Target, a serotonin N-acetyltransferase from Lophotrochozoa: MYTFDYLDIRPLHKDDINVAFDLEIEGYPEDEAATYDILNYRHTEAPELNRGCFHGDELIGFVSATRYHEDTLKDEAMNMHIPNGESVCIHSVCVKESRRRQGVATHMLKEFINYVKHEEKDAHRILLICKSKLIPLYTRAGFIFKCKSNVVHGKETWYELEVQLKSRENCEELTYNGY

Starting design, a 69-residue minibinder: QESIEEVRSILNELLSNEQFEEIMEEYGDDFEEGEDFPSEEFIESIDDPELRELLRRFFRLIERLEELQ

In silico complex, binder last:
């Protein structure tokens, strides 16, 4: 059981991007890590969706995301932000190595979901892709397994997961006596 | 399609397992690499045989999905 009252989650500042990049290359293999330019692009175009976790002044983790207009995370979403798109696509979830295994990533994910739900009111869903080993971790955070992803990124297979935020027909428990 | 529903079913069972919750508290934020979790050696270290079987079934289903082209 962890408490996180000492952590501050807020949008990354321009000056944080170098440290965020350091965390990205620490957390992902070279053929999967976002480049500095891509991280900077995402922060510039979608500052509220690129959020850091701070202990005092130290950036110890971050979530990087953009908007996309389709209900599935495709290759182009990896390199672009589409304003007003209905989907929020998470591209990176990173925790500084010395801070891992303390529940920080799960905390950041839950706070991000809560932020989007309450502050990104036109968003319908949150999407991500992850490797098979991480599916249980994201499921515990509230994501639902969707499909094998068609995105080609590095050499590994990726899987798409989703959090529904707005759905007109999310409930399958509706029962009709008629017809 | 059927494999997707099987994956979801196993994940729901995992979410209700008490030892799985303990494991996730210890390993849950090691997202960036994940190679240490869940290795076969790690799965064999799990005391609950039901949880071991759930994890093995899960990854076996994932392997099947990977093989579908």

The site combined a helical stretch of the target (S132 to R140), neighboring strand residues including F145, and a region around the R100 to G103 loop. The binder's first, second and fourth helices covered the helical stretch and the strand, while its loop residues 29 to 32 reached toward R100 and R101. All structures were predicted, and the effect of each mutation was inferred from those models rather than measured.

## Step 1: E32H

E32H was computed to be favorable and gave the new working design. The binder's loop glutamate had formed a salt bridge with target R100, whereas histidine only grazed target G27, V93, V95 and L134. Elsewhere, binder R8 gained contact with target F145 and binder E35 a backbone hydrogen bond to target K133, although binder D29 and F31 lost some contacts. A largely neutral ring may suit these nonpolar neighbors better than a carboxylate, but its light contacts did not clearly explain the gain.

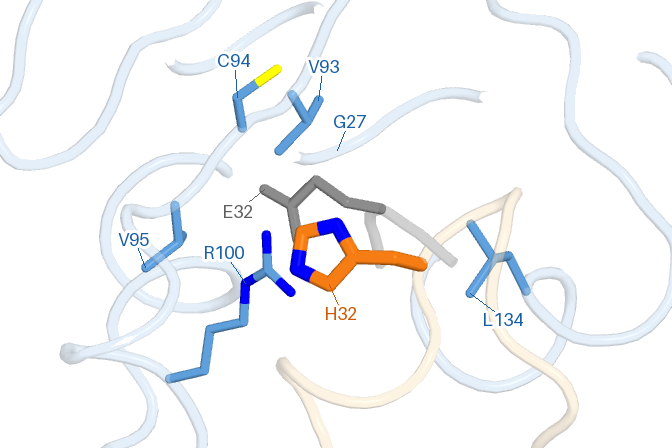
E32H near target V93, V95 and R100, with the old side chain in gray, the new one in orange and target residues in blue. Throughout, dashed lines are the polar contacts of just the one model drawn; some don't hold up in repeat predictions, and the text doesn't count them.

## Step 2: L15M+E25D+F31P

The combination L15M+E25D+F31P was computed to be favorable and was carried forward. In the binder's first helix, methionine added target P136 to leucine's contacts with T139 and R140. Aspartate at 25 kept the salt bridge to target R140. Binder F31 had rested on target L134, while proline sat against V93, C94, V95 and A105, and nearby binder D29 gained hydrogen bonds to the target backbone. A compact, rigid proline may have helped seat the loop, though its share of the gain was not isolated.

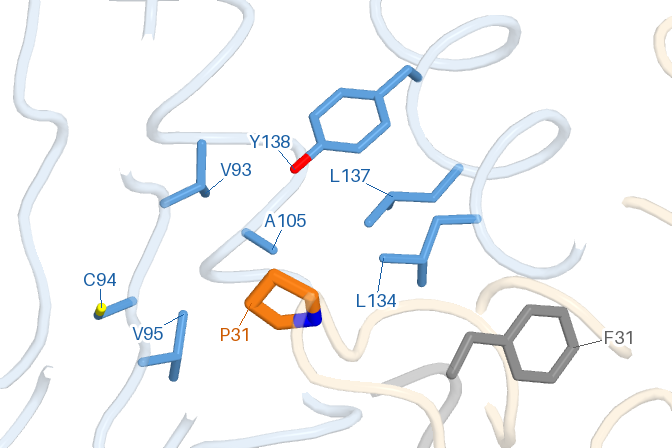
F31P among target V93, C94, V95, A105 and L134, with the old binder overlaid on the new pose.

## Step 3: D29S+F37E+E66S

D29S+F37E+E66S was computed to be strongly unfavorable and was discarded. Binder D29 had hydrogen-bonded to the target backbone at R101 and from G103 to T106, and to the T106 side chain. Serine lost this network, and binder D30 and P31 lost contacts too. Binder position 37 only brushed target K133 before and after, while S66 gave up glutamate's hydrogen bond to target T157. Backbone amides at the start of a helix suit a carboxylate, making D29S the likeliest cause among the three.

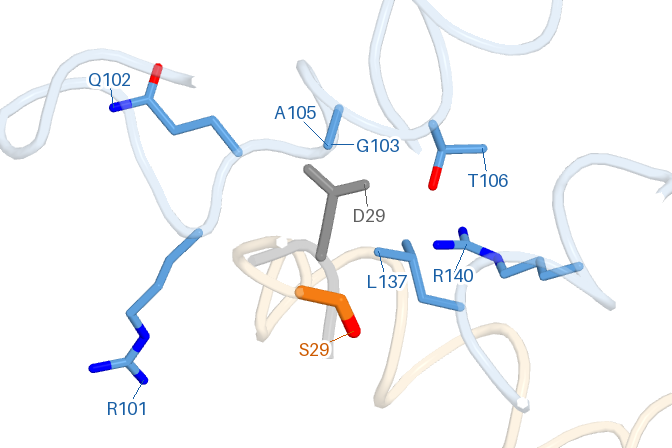
D29S beside target R101, G103, A105 and T106.

## Step 4: E21D

E21D was computed to be neutral and was not kept. Both acids in the binder's second helix formed a salt bridge with target R140. Aspartate added a backbone hydrogen bond to that residue, while binder E33 lost contact with target L134. Either side-chain length apparently served.

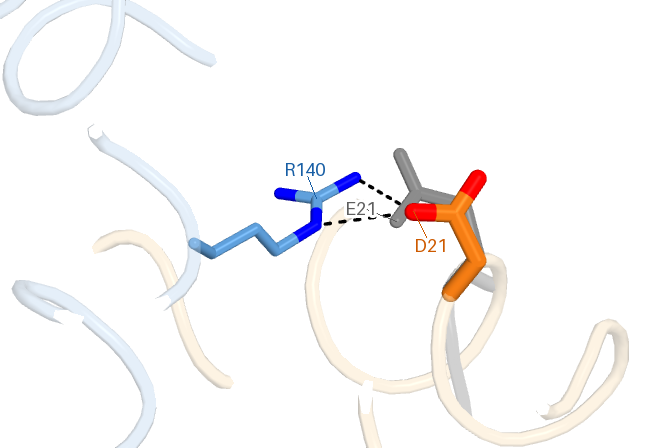
E21D next to target R140.

## Step 5: E33G

For E33G, the computed change was negligible, and the working design retained glutamate. That loop residue had lain against target K131, K133 and L134 and formed a salt bridge with K131. Glycine kept only faint contact with K133 and L134. The ion pair seemingly contributed little, as is common when flexible charged side chains meet in water.

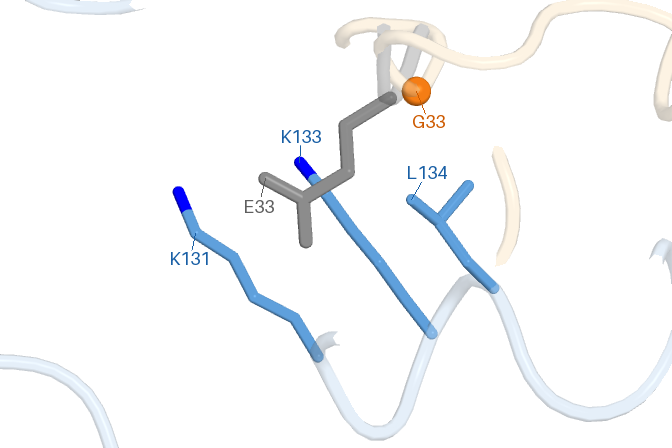
E33G beside target K131, K133 and L134.

## Step 6: D25Y+D29E+D30E

Together, D25Y+D29E+D30E were computed to be highly unfavorable and were rejected. Tyrosine at binder position 25 lost the salt bridge to target R140. Binder E29 touched target G103 but made none of aspartate's hydrogen bonds, and binder E30 lost the salt bridge to target R101. Binder P31 and H32 also loosened from target V95. Since glutamate preserved the charge at 29, that network probably depended on side-chain length as well, although the other mutations may have contributed.

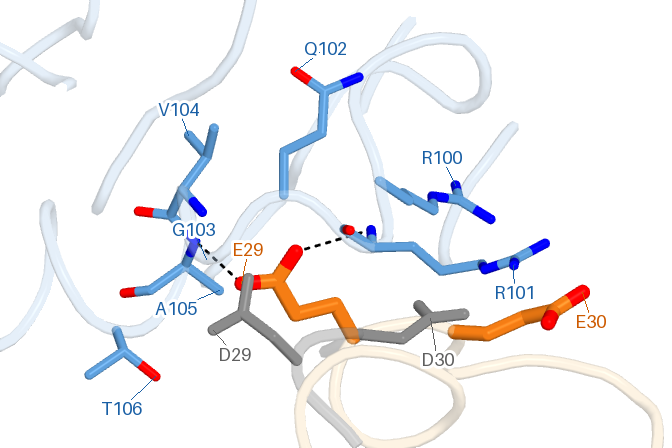
D29E and D30E along target residues R100 to T106.

## Step 7: F58R

F58R alone was computed to be strongly unfavorable, so phenylalanine stayed. From the binder's fourth helix, its ring had covered target I135 and P136, whereas arginine scarcely reached K133 and P136. Binder F20, P38 and E66 also lost target contacts. Replacing a hydrophobic ring with a positive charge, beside a nonpolar patch and a lysine, probably disturbed how the helices sat on the target.

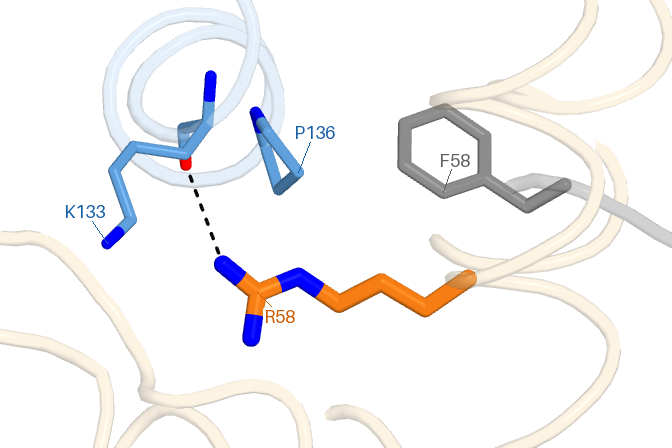
F58R near target K133 and P136, with the old binder overlaid on the new pose.

## Step 8: Q69G

Q69G was computed to make no appreciable difference and was not adopted. The binder's C-terminal glutamine had no consistent target contact, and glycine merely skimmed target K148. There was evidently little to lose by removing this side chain.

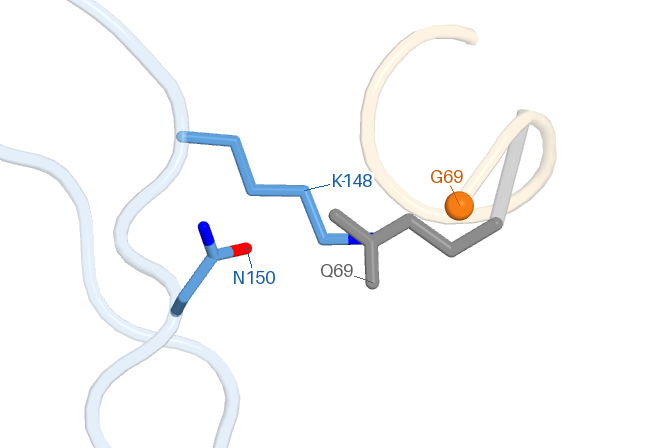
Q69G near target K148 and N150.

## Step 9: H32D

H32D was computed to be unfavorable, and histidine was retained. In the working design, binder H32 by now hydrogen-bonded to the backbone of target G27 and V95 and nestled against G27, Y28, C94 and R100. Aspartate formed a salt bridge with R100 but lost both hydrogen bonds and the Y28 and C94 contacts. Binder D30 also lost its salt bridge to target R101. As in step 1, histidine outperformed an acid paired with R100, suggesting that fit and hydrogen bonding mattered more here than charge.

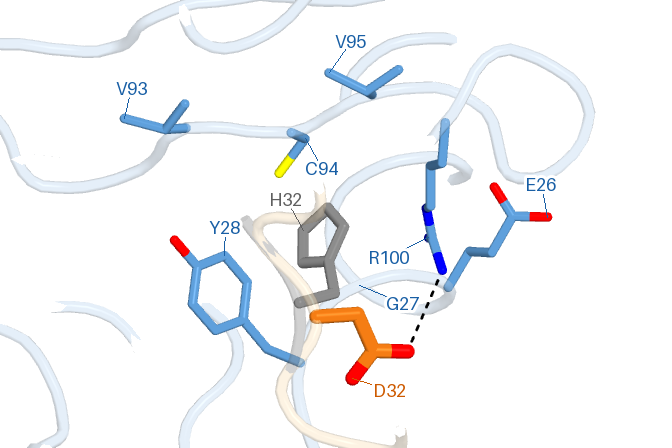
H32D among target G27, Y28, C94, V95 and R100.

## Step 10: R8W+D29V+H32Y

A large unfavorable effect was computed for R8W+D29V+H32Y, which was dropped. Binder W8 preserved arginine's contact with target I144 and its hydrogen bond to the F145 backbone. Binder V29 made nonpolar contact with target A105, T106, L109 and L137 but lost aspartate's hydrogen bonds. Binder Y32 touched only target G27, perhaps being too large for histidine's place. The contacts implicated the two loop mutations, without separating their effects.

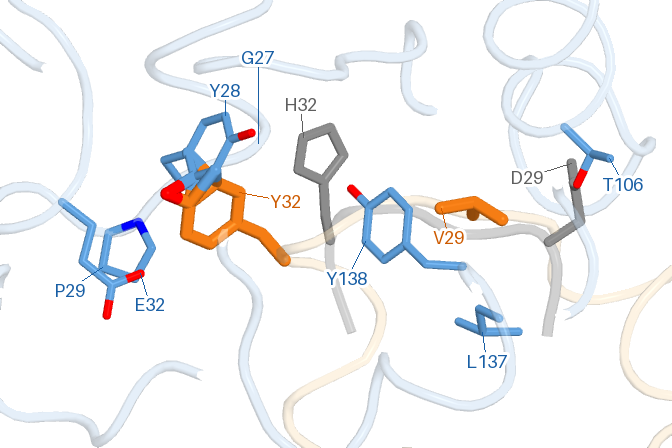
D29V and H32Y with target G27, Y28, T106 and L137.

## Step 11: Q69D

Q69D was computed to be neutral, leaving the working design unchanged. Unlike glutamine, aspartate at the binder's C-terminus formed a salt bridge with target K148. As with glycine there, the outcome barely moved, probably because the chain end was mobile and exposed.

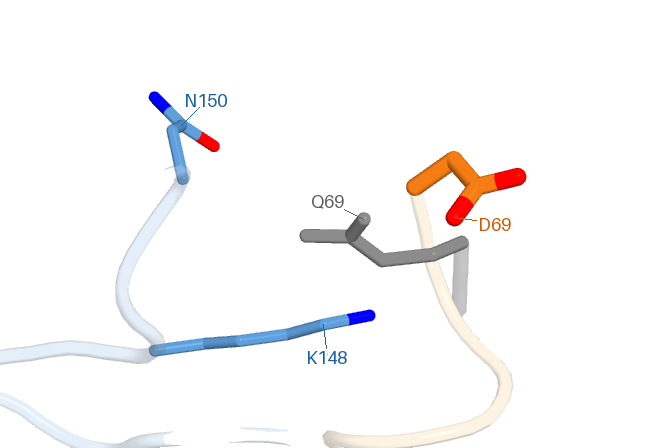
Q69D near target K148 and N150.

## Step 12: D25E

The reversion D25E had essentially no computed effect, and aspartate remained. Both binder residues formed a salt bridge with target R140. This suggested that the gain in step 2 had come mainly from L15M, F31P or both.

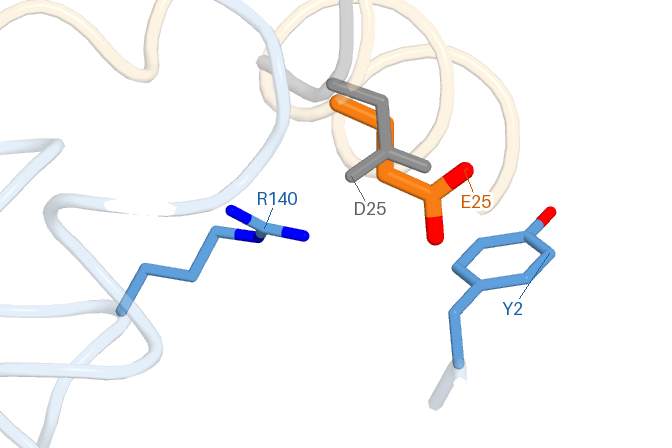
D25E with target Y2 and R140.

## Step 13: M15L+M24L+D30E

M15L+M24L+D30E was computed to be unfavorable and was set aside. Leucine lost contact with target P136 at binder position 15, and with target L137 at position 24. Binder E30 kept the salt bridge to target R101 but left R100, and neighboring binder D29 lost its hydrogen bonds to target T106. Unbranched methionines may fit the target helix better, but the disturbed loop could equally explain the result.

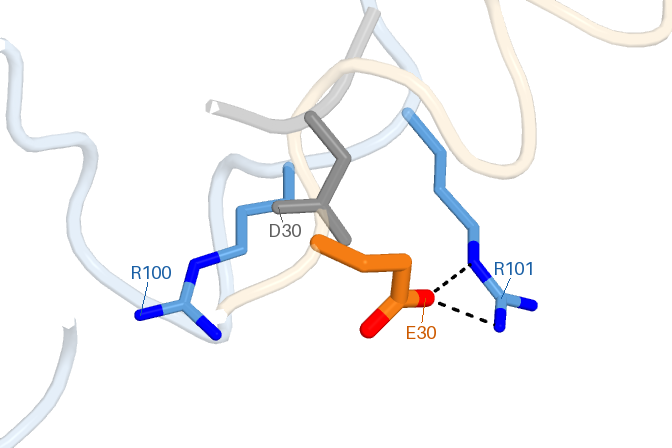
D30E beside target R100 and R101.

## Step 14: D30E+P31S+E33N

The set D30E+P31S+E33N was computed to be unfavorable and was not carried forward. The binder loop rearranged: E30 moved from target R100 and R101 to L134, and S31 exchanged proline's nonpolar contacts for a backbone hydrogen bond to target K133. Binder N33 shifted from target K131, K133 and L134 to target E26 and P29. Binder D29 again lost its bonds to target T106. Losing proline's rigidity may have allowed the shift, although D30E was also present in step 13, when the same bonds broke.

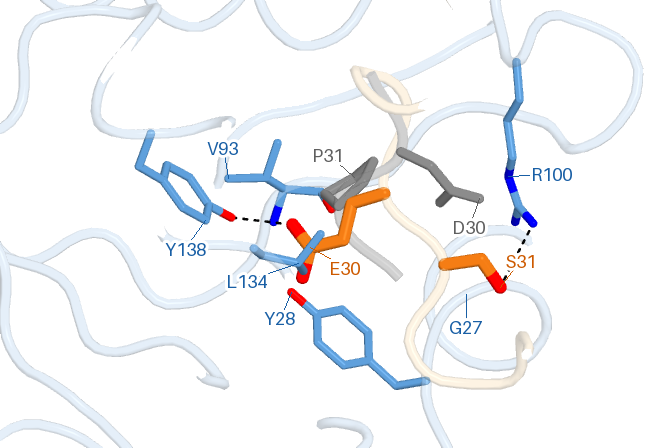
P31S and D30E near target V93, R100 and L134, with the old binder overlaid on the new pose.

## Step 15: P38L

P38L was computed to be favorable and entered the working design. The binder's loop proline had pressed against target K133, while leucine made only glancing contact with K133 and P136. Binder F59 gained contact with target S132, and binder F58 lost contact with target P136. These changes did not readily explain the improvement, which may have been an indirect effect on loop shape.

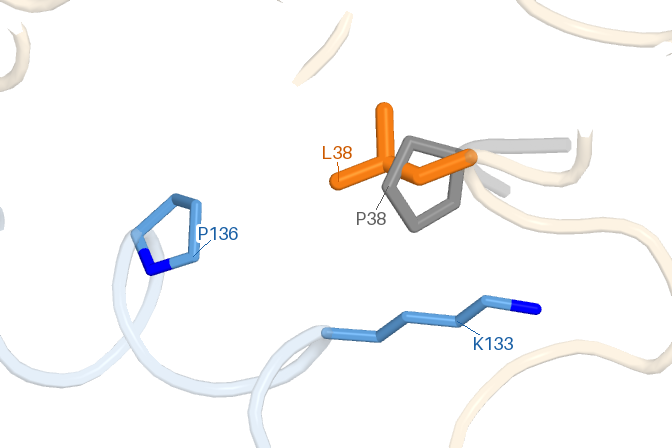
P38L near target K133 and P136.

## Step 16: M24R

M24R was computed to be strongly unfavorable and was rejected. In the binder's second helix, methionine had spanned target P136, L137 and R140. Arginine kept only the R140 contact, bringing two positive charges together, and binder D25 lost its salt bridge to that residue. Charge repulsion and lost hydrophobic packing were the probable causes, and minor gains elsewhere did not compensate.

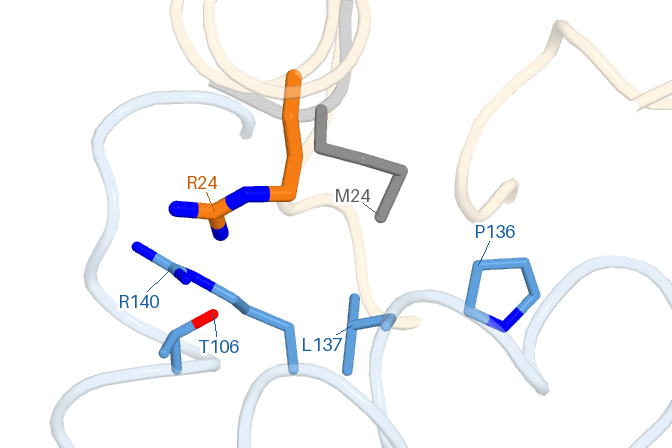
M24R beside target P136, L137 and R140.

## Final design and interface requirements

The best design carried L15M+E25D+F31P+E32H+P38L. It was computed to be far more favorable than the start, with a confidently predicted interface.

Final sequence: QESIEEVRSILNELMSNEQFEEIMDEYGDDPHEGEDFLSEEFIESIDDPELRELLRRFFRLIERLEELQ

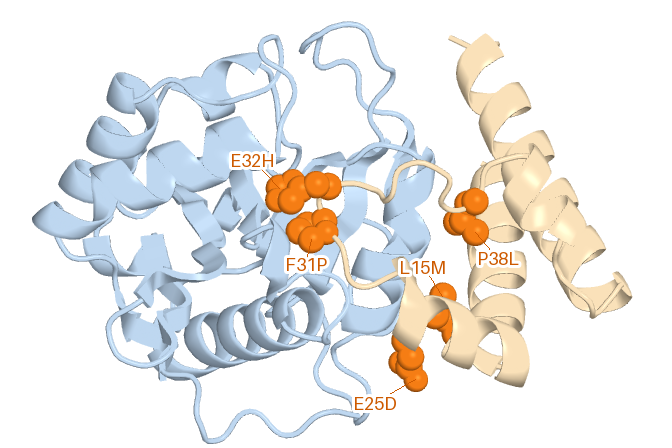
The final complex, with the target in pale blue, the binder in pale orange and side chains that differ from the start as orange spheres.

The predictions favored a binder that paired a closely fitted loop with a hydrophobic helical face. In the loop, they favored aspartate at 29 to hydrogen-bond with target G103 to T106, proline at 31 against target V93 to V95, and histidine at 32 to engage the target G27 and V95 backbone. The evidence for H32 came from single mutations, whereas D29, D30 and P31 were changed only in combinations. Every variant that replaced D29, or the aspartate at 30, fared worse.

On the helices, the predictions favored nonpolar side chains over target I135 to L137, notably binder M24 and F58, with M15 and F20 alongside. Binder I4, V7, I62 and L65 covered target F145 but were not varied. Leucine was preferred to proline at binder position 38, for unclear reasons.

Either acid served at binder positions 21 and 25 near target R140, and salt bridges from positions 33 and 69 brought no clear predicted benefit. The predictions argued against arginine at 24 or 58, and against trading the loop's hydrogen bonds for a salt bridge to target R100.